# Fitting a nanobody to a YafQ toxin, side chain by side chain

A protein surface that mixes greasy and charged groups poses a chemical problem: a binder has to cover the hydrocarbon without cutting charges off from water and leaving them unpaired. The site here is such a surface, formed by helices, strands and loops of a YafQ family toxin from a Cupriavidus type II toxin-antitoxin system.

Target: MRMIEPTSQFRRDYKRELKGPYRLALQGQENELSAIIELLACDEALPARCRDHGLGGALRDCRDCHVRPDLLLIYRKPDAGTLQLIRLGSHSELGF

Starting nanobody: QVQLVESGGGLVRTGGSLRLSCAASGSIPSLNTDKWYRQAPGLQREWIATIDFRGSVSYASSVEGRFTGSRENEETVYLYLNNLEPEDTAVYYCEVSDLLLQEKYWGQGTQVTVSS

Co-folded model of the target and the binder:
Amino acid sequence: MRMIEPTSQFRRDYKRELKGPYRLALQGQENELSAIIELLACDEALPARCRDHGLGGALRDCRDCHVRPDLLLIYRKPDAGTLQLIRLGSHSELGF
Amino acid sequence: QVQLVESGGGLVRTGGSLRLSCAASGSIPSLNTDKWYRQAPGLQREWIATIDFRGSVSYASSVEGRFTGSRENEETVYLYLNNLEPEDTAVYYCEVSDLLLQEKYWGQGTQVTVSS
Repeated sequence: MRMIEPTSQFRRDYKRELKGPYRLALQGQENELSAIIELLACDEALPARCRDHGLGGALRDCRDCHVRPDLLLIYRKPDAGTLQLIRLGSHSELGF
Repeated sequence: QVQLVESGGGLVRTGGSLRLSCAASGSIPSLNTDKWYRQAPGLQREWIATIDFRGSVSYASSVEGRFTGSRENEETVYLYLNNLEPEDTAVYYCEVSDLLLQEKYWGQGTQVTVSS
């Protein structure tokens, strides 16, 4: 399992989203974020509904997956032992 | 804010057993690492077990084979203390580390006393 490494910006994003409309996807029985992070850390396939895909441009080493239709996790795997969590938020929040 | 409460300590005879619990209250993150420490009077705090968010456990050599950790859920972990010896007498503490927020929380501890 990879070491999970949240960035400072991810931590700010996460605190914001815990107070937002998707807070149920981030805690308790319905915590979809933790389930996705566990799959990523173990290099397991994500469900098709997550629409996991690579990004381009300045984010070409990052991937986007959908925790919810308008709640995105931006992440990267910079080496064989690391999962970096870069951003968490809606398309509007993240500038997409 | 997360608050931790350890419980299950007490007085037992040599060779006895106890179950310690560490229960969190409030809104708790689901990606936690839980650690057990103990501190005997006049000594430094000693790490004894780590329970990761998947329930996998590692132990200090001083307790391996005698102590068993387990995770019940995101809010509660246990430490089973078996074949207790007087040298196990200490205050036992749990620490919760939130992987996503990178924050740590401690309880106030629970006393374990092992009589000969």

Every structure and outcome below comes from prediction, with no binding measured. Residues are numbered sequentially along each chain, without an antibody numbering scheme. Changes are always in the nanobody, and each mutant is built on and compared with the baseline, the best design so far.

## 1. L31->T + F53->N

Q: L31 in CDR1 lies against target S34 and I37, while F53 in CDR2 covers target M1, I4 and E38. What does L31->T + F53->N do?

A: Predicted binding is far weaker, and no reliable complex emerges. Both replacements are smaller and more polar, so lost hydrophobic contact is a likely cause, though this pair cannot apportion it.

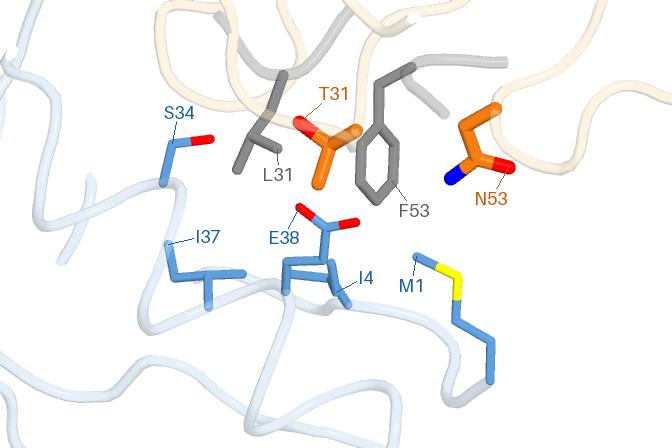
L31->T + F53->N near target M1, I4, S34, I37 and E38, with old side chains gray, new ones orange and target residues blue. Throughout, dashed lines are the polar contacts of just the one model drawn; the text follows the consensus of the predictions, so the two can differ.

## 2. L100->R

Q: L100 in CDR3 nestles among target F10, Y14 and I37. How does L100->R fare?

A: It ranks far worse, with no dependable placement on the toxin. Those neighbors form a largely nonpolar pocket, where arginine would probably give up water without finding an opposite charge.

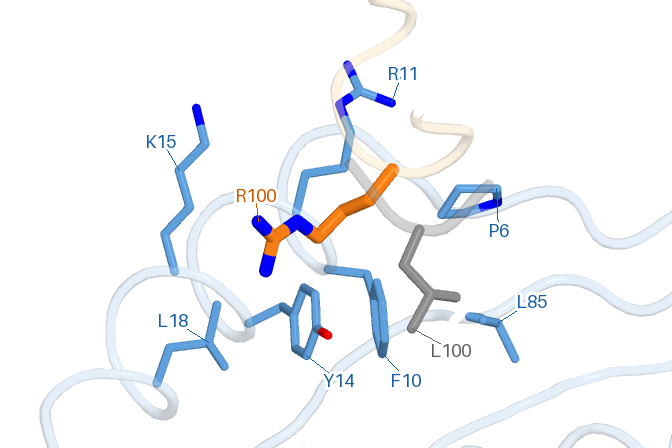
L100->R, overlaid on the baseline pose, near target F10, R11, Y14 and K15.

## 3. R54->S

Q: R54 in CDR2 rests on target M1 and E38, forming a salt bridge with the latter. What follows from R54->S?

A: The mutant is predicted to bind more weakly. S54 makes no lasting contact, and binder Q102 slips off target P6. Serine presumably lacks the reach and charge to engage this acidic area.

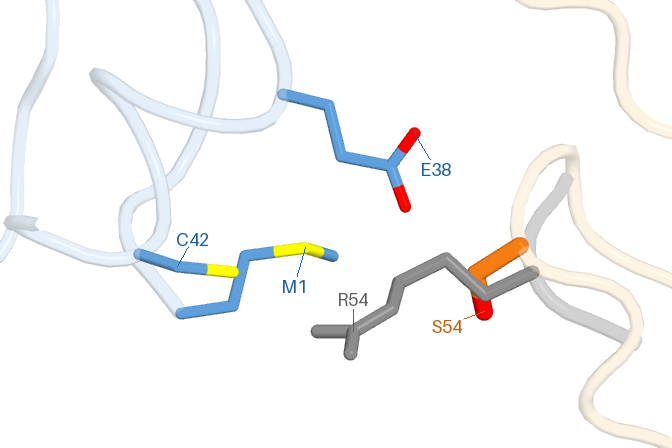
R54->S beside target M1, E38 and C42.

## 4. S27->V + L101->I

Q: S27 in CDR1 grazes target Q27, and L101 in CDR3 leans on target Y14 and K15. What about S27->V + L101->I?

A: This pair ranks lower. V27 skims target L18 and Q27, I101 keeps leucine's partners, and binder Q102 leaves target P6. Both new residues branch close to the backbone and might shift their loops, but the contacts offer no clear explanation.

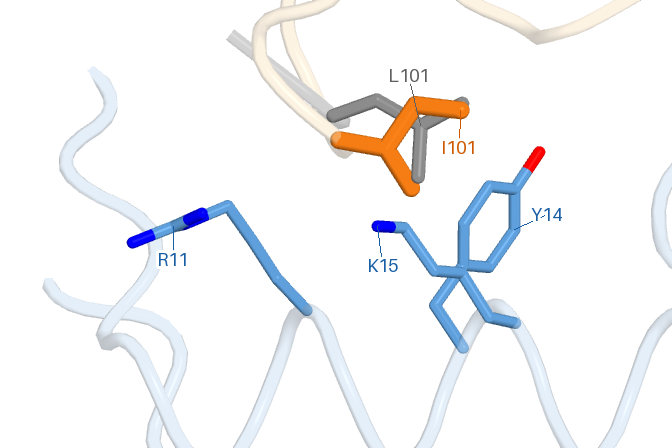
L101->I beside target R11, Y14 and K15.

## 5. S97->H

Q: S97 in CDR3 has no consistent contact with the toxin. What happens with S97->H?

A: Predicted binding is stronger, and this becomes the baseline. H97 also stays off the target, but the interface rearranges. Binder L31 gains target E38, binder D52 meets target M1, and binder R54 reaches target C42, trading its salt bridge with E38 for one with E44. Binder Q102 loses its hydrogen bond to target R11. The effect seems indirect, perhaps through the way the larger ring supports the loops.

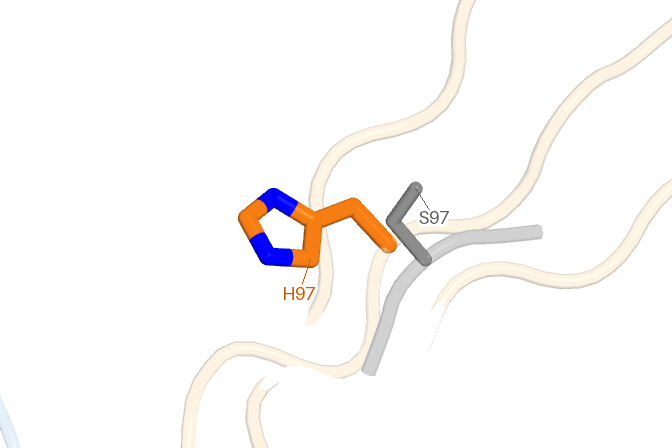
S97->H, with no target residue near enough to draw.

## 6. F53->N

Q: F53 still covers target M1, I4 and E38. How does F53->N do by itself?

A: It underperforms badly in silico, yielding no trustworthy pose. This change alone is enough to upset the modelled complex, probably because a small amide cannot replace a broad ring against methionine and isoleucine.

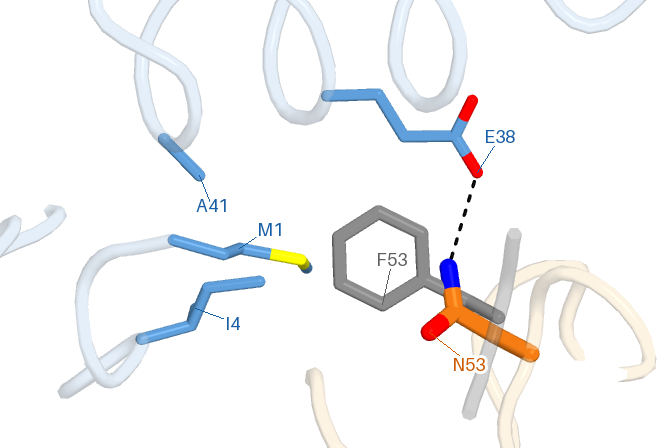
F53->N near target M1, I4, E38 and A41.

## 7. E103->A

Q: E103 in CDR3 forms a salt bridge with target K15 in the starting design, but only brushes it in the baseline. What does E103->A bring?

A: The mutant ranks worse. A103 has no stable partner, and binder L31 loses target E38, although binder Q102 regains its hydrogen bond to target R11. Opposite charges attract even without close contact, which may explain the value of glutamate here.

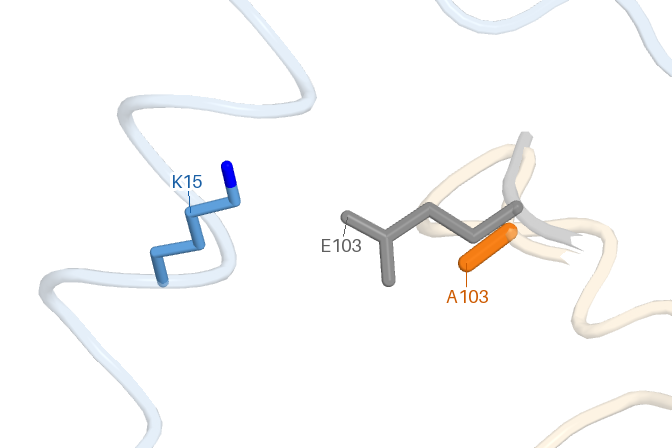
E103->A beside target K15.

## 8. R54->Y + L101->Q

Q: R54 now touches target C42 and pairs with E44, while L101 lies on target Y14 and K15. How does R54->Y + L101->Q turn out?

A: It ranks far lower, and the docking is uncertain. One change removes a charge pair and the other makes a greasy contact polar, so either could be responsible.

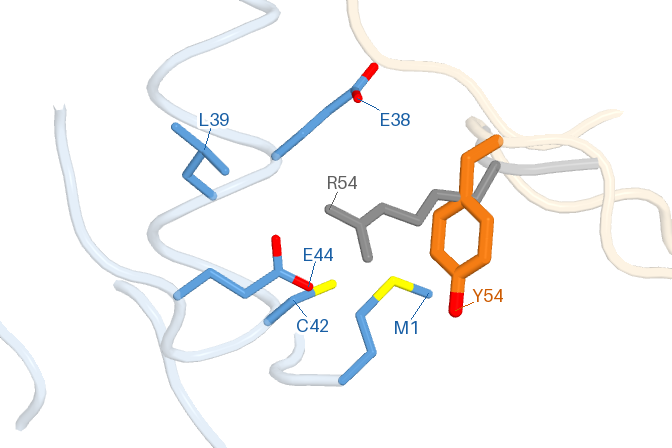
R54->Y, overlaid on the baseline pose, near target M1, E38, C42 and E44.

## 9. R54->F

Q: With R54 against target C42 and E44, what does R54->F do alone?

A: Predicted binding is much weaker, again without a credible pose. Phenylalanine cannot pair with glutamate, and its rigid ring may fit poorly where arginine can bend.

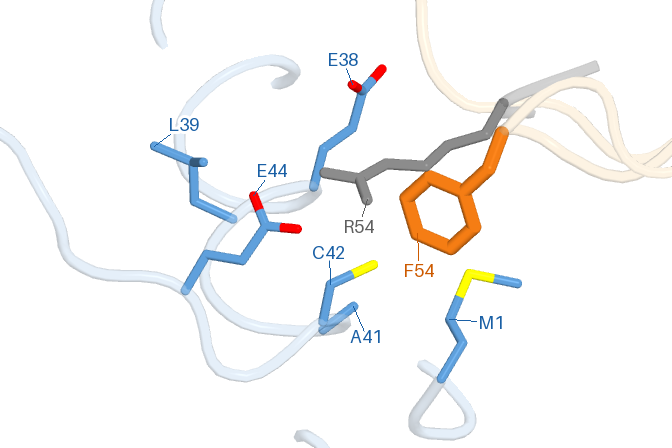
R54->F, overlaid on the baseline pose, near target M1, E38, C42 and E44.

## 10. L100->M + E103->N

Q: L100 sits against target F10, Y14 and I37, and E103 just reaches target K15. What comes of L100->M + E103->N?

A: The mutant is predicted to bind far more weakly. M100 keeps leucine's partners and adds target L33, while N103 has no persistent contact. Losing the charge may hurt, as it seems to with alanine, and flexible methionine may fit less snugly. Their shares cannot be separated.

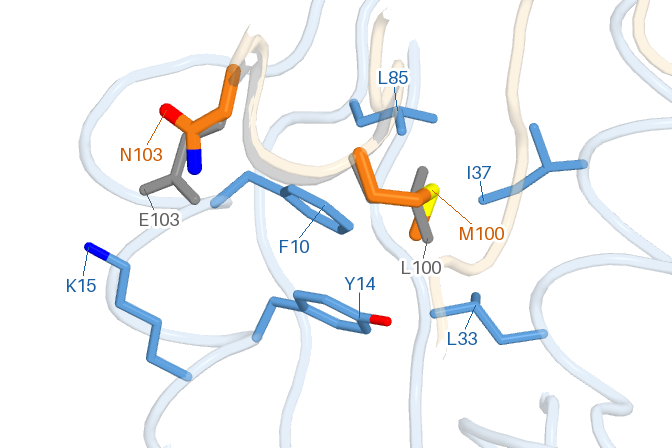
L100->M + E103->N near target F10, Y14, K15, L33 and I37.

## 11. D52->I + R54->N

Q: D52 in CDR2 touches target M1, and R54 engages target C42 and E44. Where does D52->I + R54->N land?

A: It ranks lower. I52 stays on M1, N54 only skims target M1 and E38, and binder L31 loses E38. The missing salt bridge fits the other results at position 54, though isoleucine may also contribute.

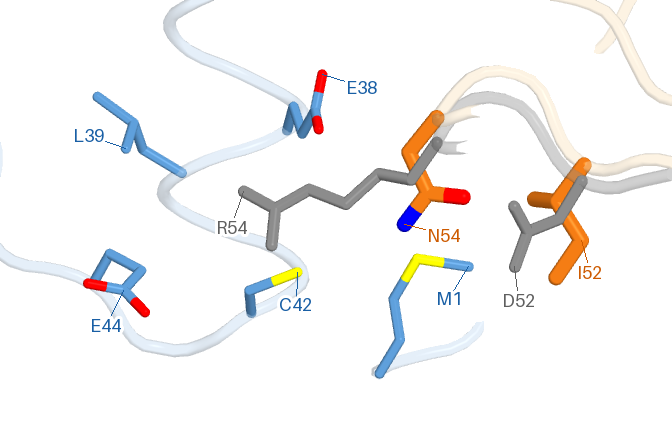
D52->I + R54->N near target M1, E38, C42 and E44.

## 12. F53->I + L101->Y

Q: F53 lies over target M1, I4 and E38, and L101 over target Y14 and K15. What is the effect of F53->I + L101->Y?

A: It ranks much worse, with no convincing binding geometry. Both positions stay largely hydrophobic, which suggests that shape matters too, although either swap could account for the drop.

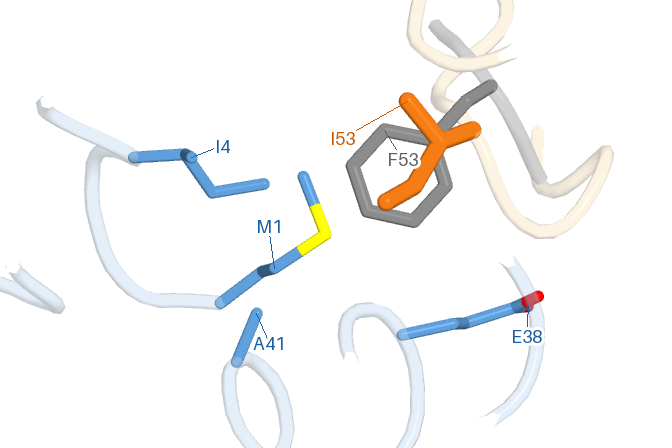
F53->I near target M1, I4, E38 and A41.

## 13. Q102->S + K104->S

Q: In CDR3, Q102 presses on target P6 and R11, while K104 has no regular partner. How does Q102->S + K104->S perform?

A: It outperforms the baseline in silico and replaces it. S102 touches P6 and R11 only lightly, and S104 stays clear of the toxin. A shorter side chain may ease crowding, or removing lysine may reduce repulsion from target R11 and K15. Neither change is tested alone.

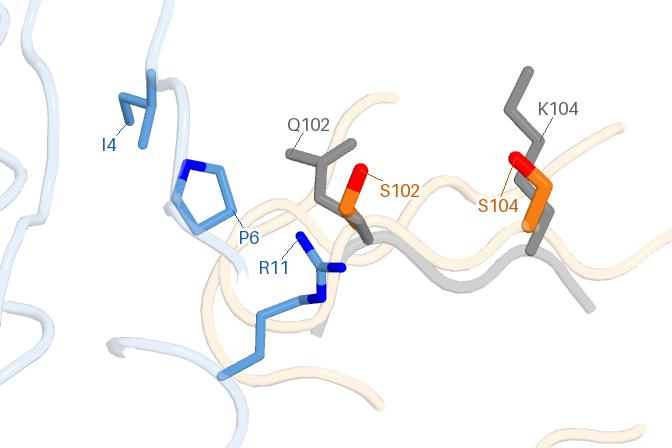
Q102->S + K104->S near target I4, P6 and R11.

## 14. S30->A

Q: S30 in CDR1 hydrogen-bonds to target N31 and S34. What does S30->A do?

A: The mutant is predicted to bind more tightly and becomes the baseline. A30 lightly touches target Y14, L26, G28, Q29, N31 and S34. Target Q29 gains a hydrogen bond from binder N32 and a contact with framework E74. Serine's bonds may barely repay the cost of shedding water, and alanine may let the loop settle differently.

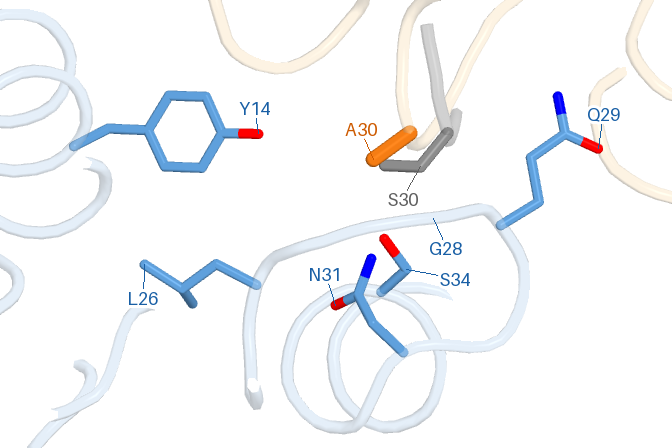
S30->A among target Y14, L26, G28, Q29, N31 and S34.

## 15. L100->F

Q: L100 now rests on target F10 and Y14. What happens with L100->F?

A: Predicted binding is far weaker. F100 additionally reaches target L33, S34, I37 and L85, but binder N32 loses its bond to target Q29 and binder F53 leaves target C42. The ring may wedge the partners out of alignment. As with methionine, touching more of the pocket does not guarantee a better rank.

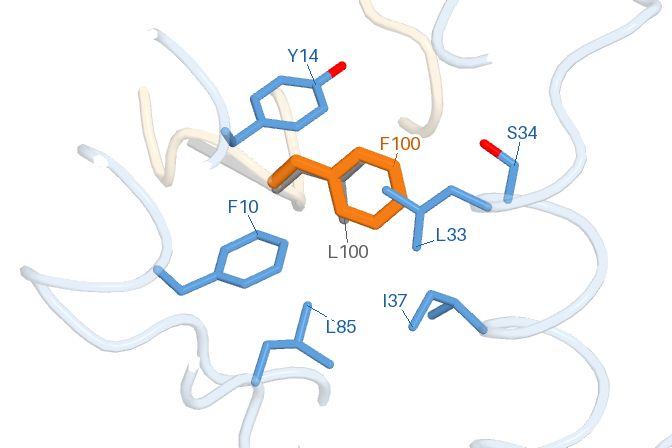
L100->F among target F10, Y14, L33, S34, I37 and L85.

## 16. R54->F

Q: R54 still contacts target C42 and pairs with E44. How does R54->F behave on the current baseline?

A: It ranks far worse here too. This time a pose forms, with F54 on target M1, I4, E38 and A41. Binder F53 loses target M1 and picks up S34, binder L31 leaves target E38, and the bond from binder N32 to target Q29 disappears. The new ring appears to compete for F53's patch while giving up the salt bridge.

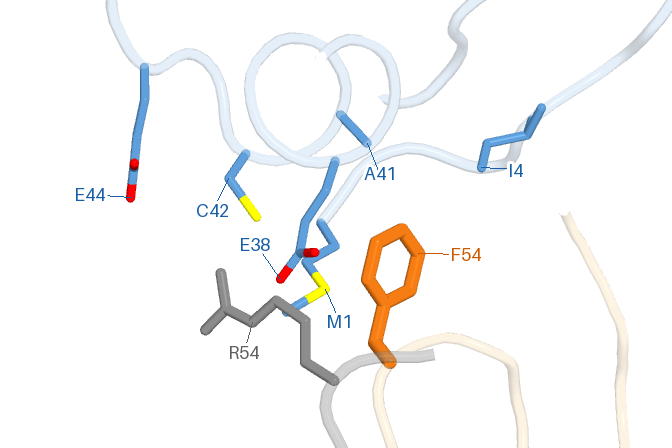
R54->F near target M1, I4, E38, A41, C42 and E44.

## 17. L101->W + E103->Y

Q: L101 lies along target Y14 and K15, and E103 grazes K15. What results from L101->W + E103->Y?

A: The pair underperforms heavily in silico, and no reliable pose remains. The bulky rings may crowd the target helix, and the negative charge near K15 is gone. The two effects cannot be told apart.

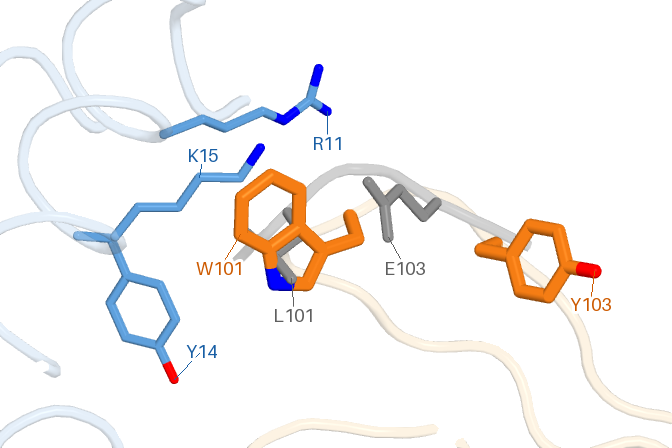
L101->W + E103->Y beside target R11, Y14 and K15.

## 18. D52->F

Q: D52 sits against target M1. How does D52->F fare?

A: It ranks much lower. F52 keeps M1, but binder F53 loses target A41 and C42, and binder N32 loses its bond to target Q29. The added bulk probably displaces the neighboring ring, or aspartate may help shape CDR2.

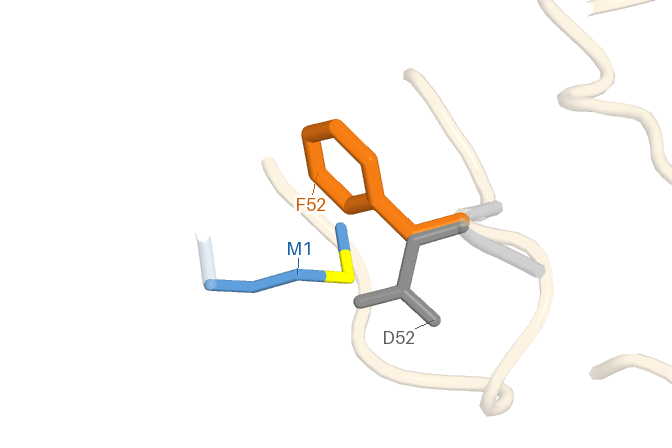
D52->F beside target M1.

## What this target wants

The best design is mutant 14, carrying S30->A + S97->H + Q102->S + K104->S. It ranks far higher than the start, and its interface is predicted with confidence.

Final nanobody: QVQLVESGGGLVRTGGSLRLSCAASGSIPALNTDKWYRQAPGLQREWIATIDFRGSVSYASSVEGRFTGSRENEETVYLYLNNLEPEDTAVYYCEVHDLLLSESYWGQGTQVTVSS

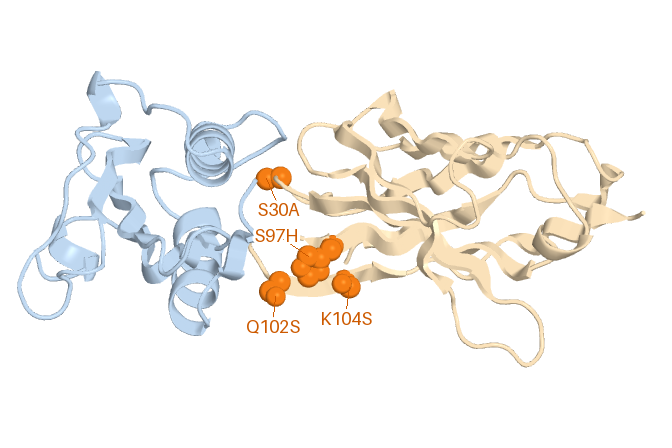
The final complex, with the target pale blue, the binder pale orange and side chains that differ from the start as orange spheres.

The predictions favor two hydrophobic anchors: binder F53 spread over target M1, I4, E38, A41 and C42, and binder L100 against target F10 and Y14. Leucines at binder positions 31 and 101 add packing on target I37 and E38 and on Y14 and K15, respectively, though neither is varied alone.

Around these, the predictions favor a long, positive side chain at binder position 54 to pair with target E44, glutamate at 103 near target K15, and aspartate at 52 beside target M1. Alanine suits position 30, with binder N32 and E74 meeting target Q29. Histidine at 97 appears to help indirectly, and serines at 102 and 104 help as a pair, with S102 resting on target P6.

The changes to avoid, by these predictions, are a small polar residue at 53, a positive charge or a ring at 100, a ring at 52 or 54, and loss of the charges at 54 and 103.